Editing an antibody Fv against ribosome-binding factor A

The target was ribosome-binding factor A from Nitratiruptoraceae, possibly a single domain of it. All structures and outcomes here were computed, so experiments might show different effects on binding.

Target sequence: MKPSEIKRKRQASLLRELISEAVGQLDDERLHGITVTEVDVKKGGYDADVYIDKSFYSPEEQKEILKALKKAAPLLQSYCLEMSGWFKCPKFHFKFDELLDQQKKIEDLFAKIKEEK

Starting Fv: VH: DVQLQESGPSLVKPSQTLSLTCSVTGDVISVKSLSWIRKFPGNRLEYMGYVFLGVLISYNPSLKSRISITRDTSKNQYYLDLNSVTTEDTATYYCANLPKGYWGQGTLVTVSA VL: DIVLTQSPATLSVTPGNSVSLSCRASQSILILFHWYQQKSHESPRLLIKAISQRVSGIPSRFSGSGSGTDFTLSINSVETEDFGMYFCQQSSRAPFTFGGGTKLEIK

Co-folded model of the target and the binder:
């Protein structure tokens, strides 16, 4: 793993912790129960993808949550900059984590194949 | 280079509201968050809460219904209100910007009849 | 709440010797764990932030280490100006909490 990738992963770990805490302090109750599953700091350190667990949300709820997070993103970025003490903090792009959903699709497919035998 | 200074009464009667002011001077723009911490007799420190940009607010649950932390940006001042005090609220009160390590000098508040 | 337990409560040392102060957290802390010094009649002074980052102006004899739930402040070759109270503090999860402190005193 390259040194720059190690640095970005360390940044991502701190951001995951800071974002999780700050979202719970927002005055939007829809956001108090979200779980940040991963932060991916992009090359250059100007942008980060922030992944949210989708397990307990309908598609309509997911859209509303992303809209609220997009509105809050500049505040969350400023908070993370203050609390980290870094010179620069990446801009946040919130997304629902599709990896777990993809794993379930594969597992369901294998279970379906097994049942047919 | 930031200076923080607490001000307010040194004596408060039980059941009253303790009100303190933290004044910020120097590089005031660099102070985006302000925390209140108190030290009890016996050297125990308690984090009371903070405000960030007047928007994100966090209070210690032990104080939840009694505490209010506010900011007046035009005066570069932050305020602590602690309602319904008892003698157990006797402590030295500090304001601080924890991320940068700036602390006020502290002010002793005694709660006594 | 994350409870921070410091040990020992009092540590007696002869100047010139080295010491280590322990702080144990009730839950894992990733990065935002800090050490403060407080001398009599003074405000707390931030020594080490984010586990191991020495604050500007803090002598190099102070160092921090640890991970998970176990954290250590080390002072190499203690000087007479180092005597006082030391507190650990976490800002990883609200409410932020302090340890109960370790008093460093002359032997």
């Amino acid at each position: 793993m390259k040194p720059s990738e190690i640095k970005r992963k360390r940044q991502a770990s701190l951001l995951r912790e800071l974002i999780s805490e700050a979202v719970g302090q927002l005055d939007d109750e829809r956001l108090h129960g979200i779980t940040v599953t991963e932060v991916d700091v992009k090359k250059g350190g100007y942008d980060a993808d922030v992944y949210i667990d989708k397990s307990f949300y309908s598609p309509e709820e997911q859209k509303e949550i992303l809209k609220a997070l997009k509105k809050a993103a500049p505040l969350l970025q400023s908070y993370c900059l203050e609390m980290s003490g870094w010179f620069k903090c990446p801009k946040f792009h919130f997304k629902f984590d599709e990896l777990l959903d993809q794993q379930k699709k594969i597992e369901d497919l294998f279970a379906k194949i097994k049942e047919e035998k | 280079d930031v200076q923080l200074q607490e001000s307010g009464p040194s004596l408060v009667k039980p059941s009253q509201t303790l009100s303190l002011t933290c004044s910020v001077t120097g590089d005031v723009i660099s102070v985006k968050s302000l925390s209140w911490i108190r030290k009890f007799p016996g050297n125990r420190l308690e984090y009371m809460g903070y405000v960030f940009l007047g928007v994100l607010i966090s209070y210690n649950p032990s104080l939840k219904s009694r505490i209010s932390i506010t900011r007046d940006t035009s005066k570069n001042q932050y305020y602590l209100d602690l309602n319904s005090v008892t003698t157990e609220d006797t402590a030295t009160y500090y304001c601080a910007n924890l991320p940068k390590g700036y602390w006020g000098q502290g002010t002793l508040v005694t709660v006594s009849a | 709440d994350i409870v921070l337990t410091q040990s020992p409560a009092t540590l007696s040392v002869t100047p010139g010797n080295s010491v280590s102060l322990s702080c144990r957290a009730s839950q894992s802390i990733l990065i935002l764990f800090h050490w403060y010094q407080q001398k009599s009649h003074e405000s707390p002074r931030l020594l080490i932030k984010a586990i191991s980052q020495r604050v500007s102006g803090i002598p190099s004899r102070f160092s921090g280490s640890g991970s998970g739930t176990d954290f250590t402040l080390s002072i190499n070759s203690v000087e007479t100006e180092d005597f006082g109270m030391y507190f650990c503090q976490q800002s990883s999860r609200a409410p932020f909490t302090f340890g109960g402190g370790t008093k460093l005193e002359i032997k």

Numbering runs sequentially along each chain. Binder residues are marked HC (heavy chain) or LC (light chain), and unmarked residues belong to the target.

The starting design sat on a mostly helical surface. In CDR-H2, HC Y50 hydrogen-bonded to Q25 and Y79, while HC F52, HC V55 and HC L56 together covered Q25, L26, L75, S78, Y79 and E82. HC S33 and HC N97 hydrogen-bonded to E82, HC K100 formed a salt bridge with it, and HC P99 rested against E82 and M83. In CDR-L1, LC L30 touched S13, and LC I31 and LC L32 met L14. LC S92 hydrogen-bonded to E17. Each step was compared with the parent sequence, the best design up to that point.

Step 1, HC S33T + HC K100R, was predicted to be tolerated, with no real gain. The threonine kept the hydrogen bond to E82 and added a backbone bond and some packing there. The arginine preserved the salt bridge, while HC P99 lost touch with M83. Both edits conserved the chemistry facing E82, which may explain the even result. Neither was kept.

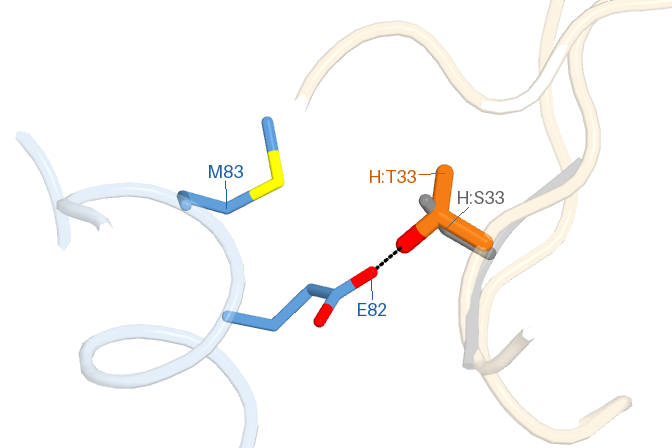
HC S33T near E82 and M83, with the old side chain in gray, the new one in orange and target residues in blue. These views use one predicted model apiece and draw its polar contacts as dashes; the text follows the consensus of the predictions, so the two can differ.

Step 2, HC V55I + LC L32Y, was predicted to be severely damaging. HC V55 had packed against L75 and LC L32 against L14, but the variant could not be placed reliably. Tyrosine may have been too bulky for the space beside L14, although the isoleucine could also have contributed. The parent stayed.

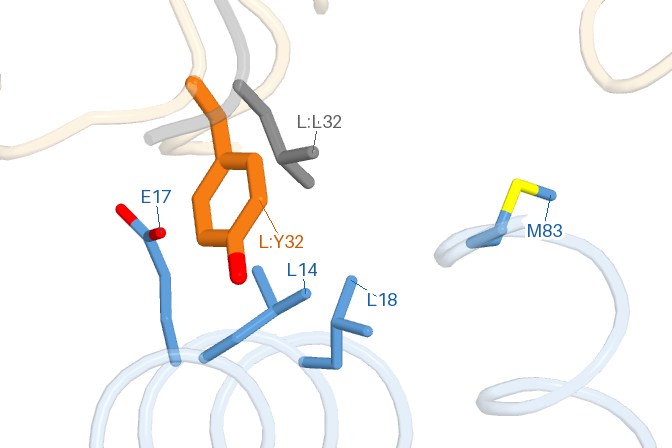
LC L32Y, overlaid on the parent's pose, with L14, E17, L18 and M83.

Step 3, LC S92L + LC F96L, came out ahead in the prediction. LC L92 traded the serine's hydrogen bond to E17 for packing against that residue. Its neighbor LC R93 gained a salt bridge to E17 and contact with E21, while HC P99 lost M83. LC position 96 had no lasting target contact before or after. Freeing the E17 carboxylate for the arginine was a plausible source of the gain, but the edits were not separated. Both entered the parent sequence.

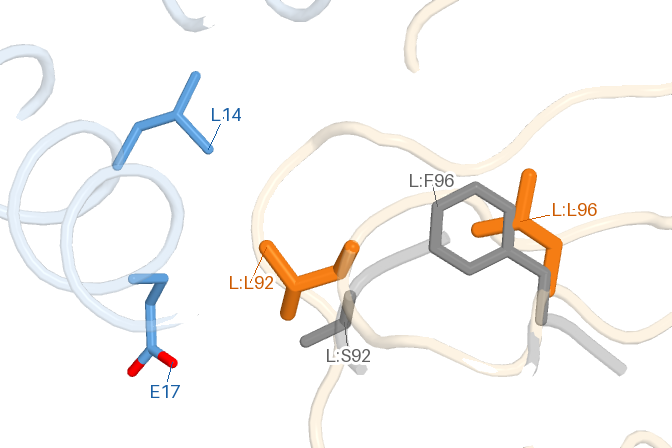
LC S92L + LC F96L with L14 and E17.

Step 4, HC Y50N + HC F52S, fell far behind in the prediction and gave no dependable pose. The tyrosine had both bonded to and packed on Q25 and Y79, and the phenylalanine had spanned L75, S78, Y79 and E82. Small polar side chains probably could not cover the surface that these rings had buried. The pair was dropped.

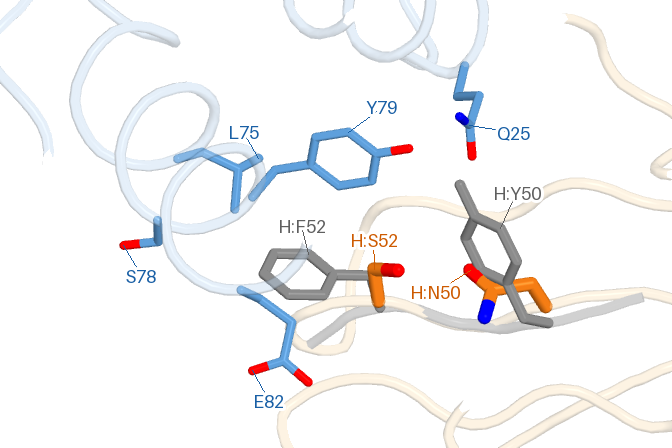
HC Y50N + HC F52S with Q25, L75, S78, Y79 and E82.

Step 5, HC F52W + HC L56E, was predicted to destabilize the complex greatly, leaving its arrangement uncertain. HC L56 had lain against Q25, L26, L75 and Y79, a largely nonpolar patch where burying a carboxylate would be costly. Tryptophan may also have overfilled the phenylalanine's place along the helix. Neither edit was retained.

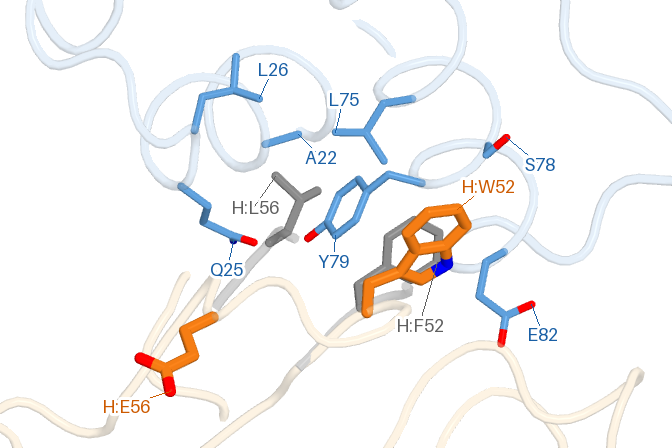
HC F52W + HC L56E, superimposed on the parent's pose, with A22, Q25, L26, L75, S78, Y79 and E82.

Step 6, HC Y50R + LC L32N, underperformed badly in silico, and no convincing placement emerged. Arginine can donate hydrogen bonds but lacks the ring that had packed on Q25 and Y79. Asparagine put a polar amide where LC L32 had met L14 and, in this parent, L18. Either loss of fit could have been responsible, and the parent was unchanged.

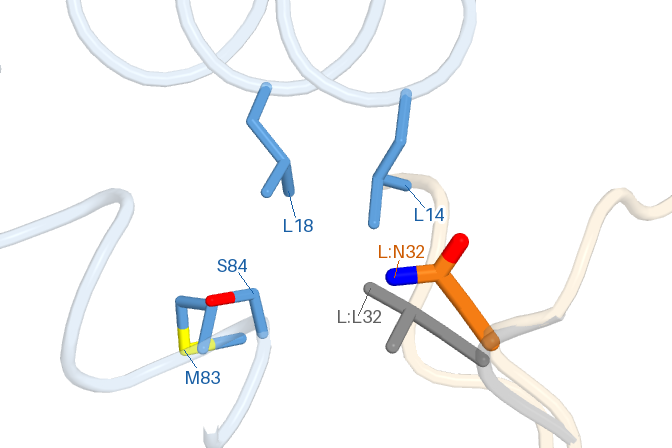
LC L32N, laid over the parent's pose, with L14, L18, M83 and S84.

Step 7, HC S30A, came out level in the prediction. Neither side chain made steady contact with the target, so removing this CDR-H1 hydroxyl apparently mattered little. The serine stayed.

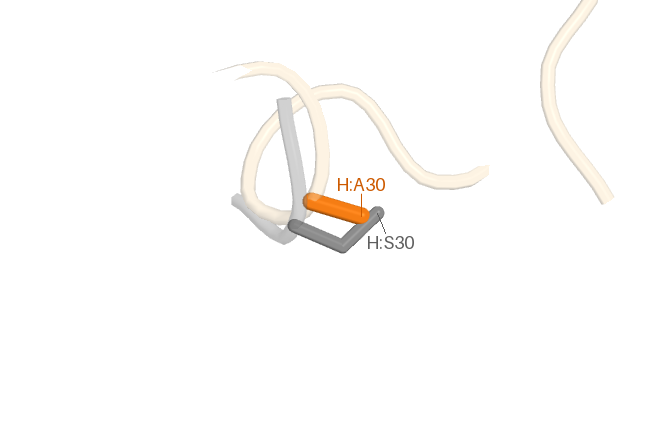
HC S30A, with no target residue near enough to draw.

Step 8, HC F52L + LC L30I, was predicted to be highly damaging, with no trustworthy pose. Both positions stayed hydrophobic, which suggested that shape mattered too. Leucine lacked the flat ring that had reached from L75 to E82, and isoleucine branched closer to the backbone than LC L30, which had touched S13 and L14. The pair was discarded without the two effects being resolved.

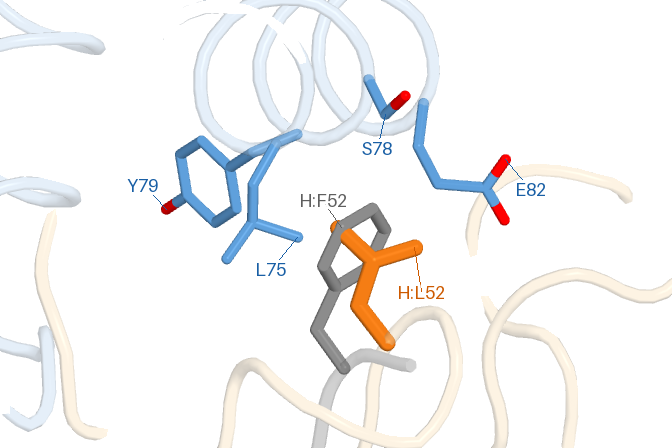
HC F52L with L75, S78, Y79 and E82.

Step 9, HC V28P + LC P95L, performed about like the parent in silico. Neither position engaged the target consistently, before or after. Elsewhere LC R93 gained a salt bridge to E21, while HC Y50 lost its hydrogen bond to Y79 and LC L30 lost S13. These indirect shifts may have offset each other, and the edits were left out.

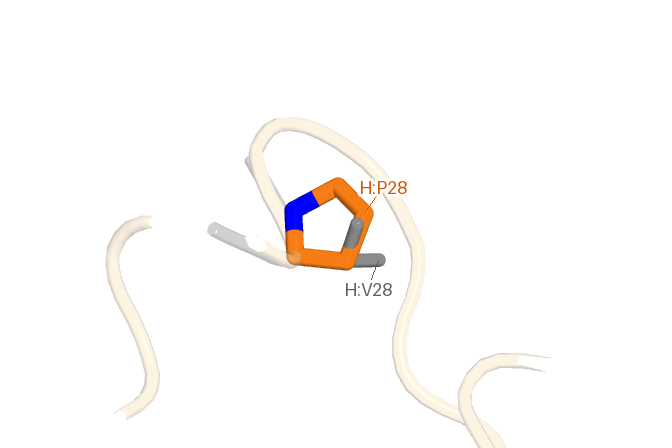
HC V28P, with no target residue within drawing range.

Step 10, HC S58N + LC A94T, was predicted to be advantageous. LC T94 kept the alanine's backbone hydrogen bond to E21 and added a side-chain bond, as a hydroxyl beside a carboxylate can. HC position 58 only grazed Q25 as either serine or asparagine. The contacts pointed toward the threonine, though it was not tested alone. Both edits were carried forward.

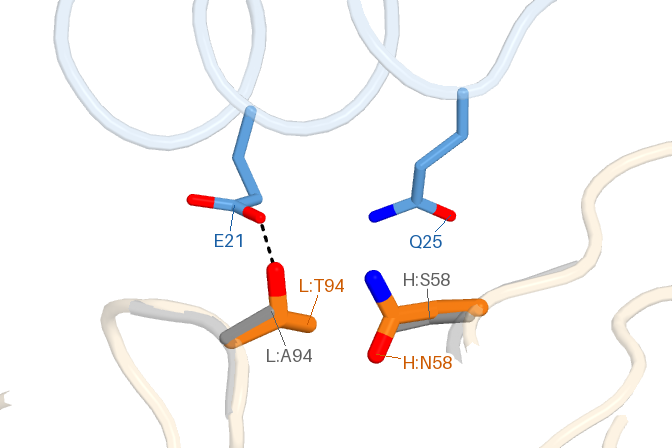
HC S58N + LC A94T with E21 and Q25.

Step 11, LC S52T, was neutral in the prediction. This CDR-L2 position had no persistent target contact in either form, so the added methyl presumably had nothing to offer the interface. It was not adopted.

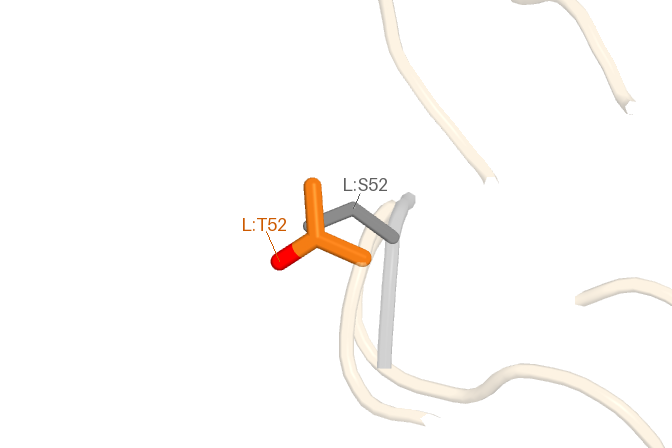
LC S52T, with no target residue close enough to show.

Step 12, HC Y50G + LC T94N, came out far behind in the prediction, without a settled pose. Glycine removed the whole side chain that had held Q25 and Y79, and asparagine replaced the hydroxyl bonded to E21. Every variant lacking HC Y50 had fared this poorly, which implicated the tyrosine, though each had carried a second edit. The parent stood.

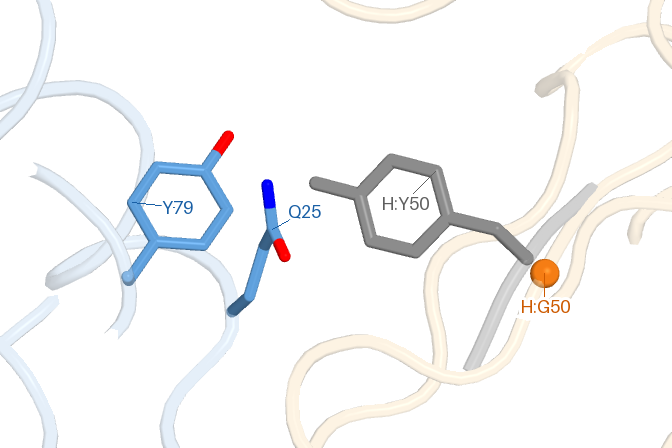
HC Y50G, placed on the parent's pose, with Q25 and Y79.

Step 13, LC I31F, underperformed in silico. The phenylalanine still packed on L14 and also reached W86 in a target loop, so the contacts did not explain the loss. The ring may have fitted less comfortably than the compact isoleucine, which was retained.

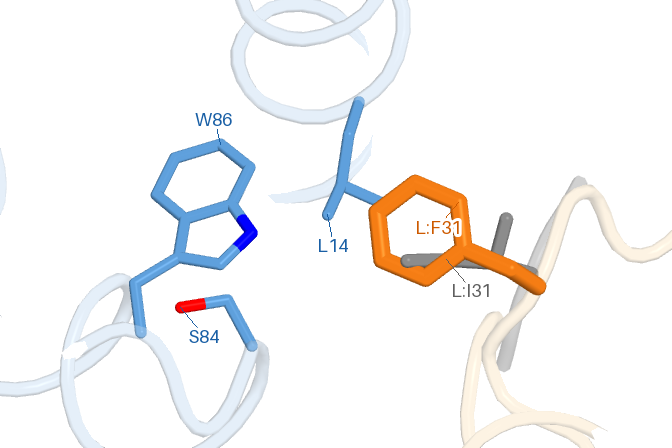
LC I31F with L14, S84 and W86.

Step 14, HC L53N + LC S91Y, made little difference in the prediction. LC Y91 packed on M83, which the serine had only brushed, and HC P99 regained M83 too. HC L53 had skimmed L75 and S78, whereas the asparagine skimmed only L75. The extra packing brought no net benefit in this pairing, and the edits were set aside.

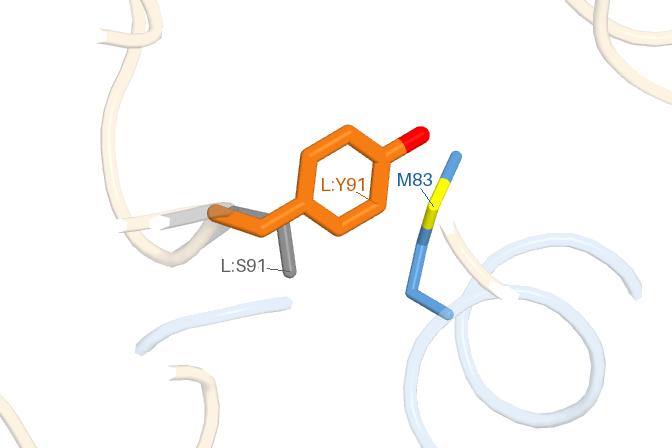
LC S91Y with M83.

Step 15, HC S33M, was predicted to stabilize the complex. In this parent the serine had only a faint contact with E82, while the methionine packed against Y79 and M83. Its long, flexible, nonpolar side chain probably filled space that neither serine nor the threonine of step 1 could reach. As a lone edit it could be credited with the gain, and it was kept.

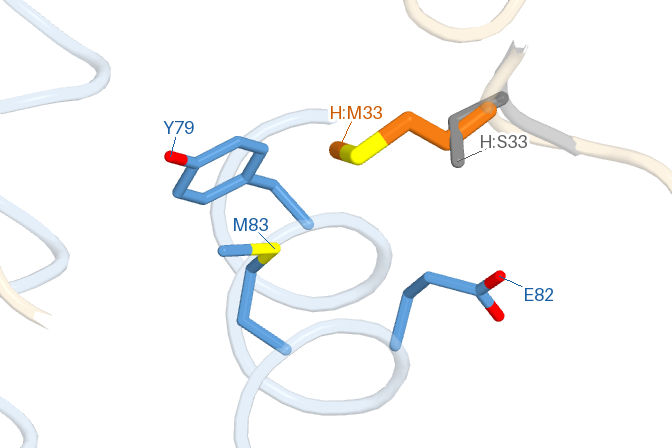
HC S33M with Y79, E82 and M83.

The best design carried HC S33M + HC S58N + LC S92L + LC A94T + LC F96L. It far outperformed the starting design in silico, and its interface was modelled with confidence.

Final Fv: VH: DVQLQESGPSLVKPSQTLSLTCSVTGDVISVKMLSWIRKFPGNRLEYMGYVFLGVLINYNPSLKSRISITRDTSKNQYYLDLNSVTTEDTATYYCANLPKGYWGQGTLVTVSA VL: DIVLTQSPATLSVTPGNSVSLSCRASQSILILFHWYQQKSHESPRLLIKAISQRVSGIPSRFSGSGSGTDFTLSINSVETEDFGMYFCQQSLRTPLTFGGGTKLEIK

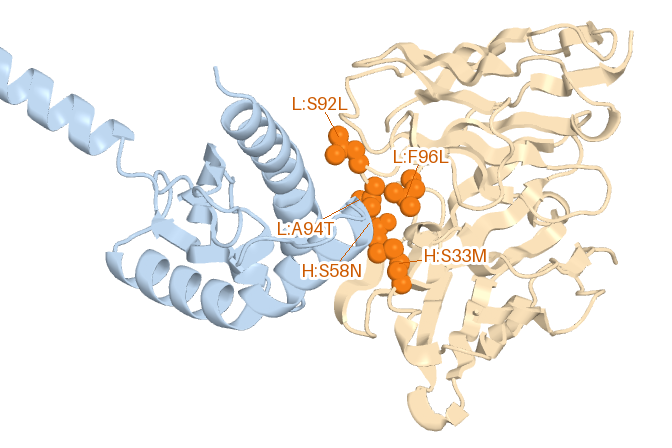
The final complex, with the target in pale blue, the binder in pale orange and side chains that differ from the start as orange spheres.

The predictions favored close hydrophobic cover of the helix bearing L75, Y79 and M83: aromatic rings at HC Y50 and HC F52, aliphatic side chains at HC V55 and HC L56, and the reach of HC M33. The HC Y50 hydroxyl also served Q25 and Y79. Around L14 and L18, they favored the existing aliphatic shapes of LC L30, LC I31 and LC L32. The target's glutamates were matched by positive charges and hydrogen-bond donors, with HC K100 at E82, LC R93 at E17 beside LC L92, and LC T94 at E21.

The predictions argued against larger rings in CDR-L1, polar or charged replacements in the hydrophobic patches, and swapping either CDR-H2 aromatic, although most of that evidence came from paired edits. Changes confined to positions away from the target offered little, and an added contact did not by itself improve predicted binding.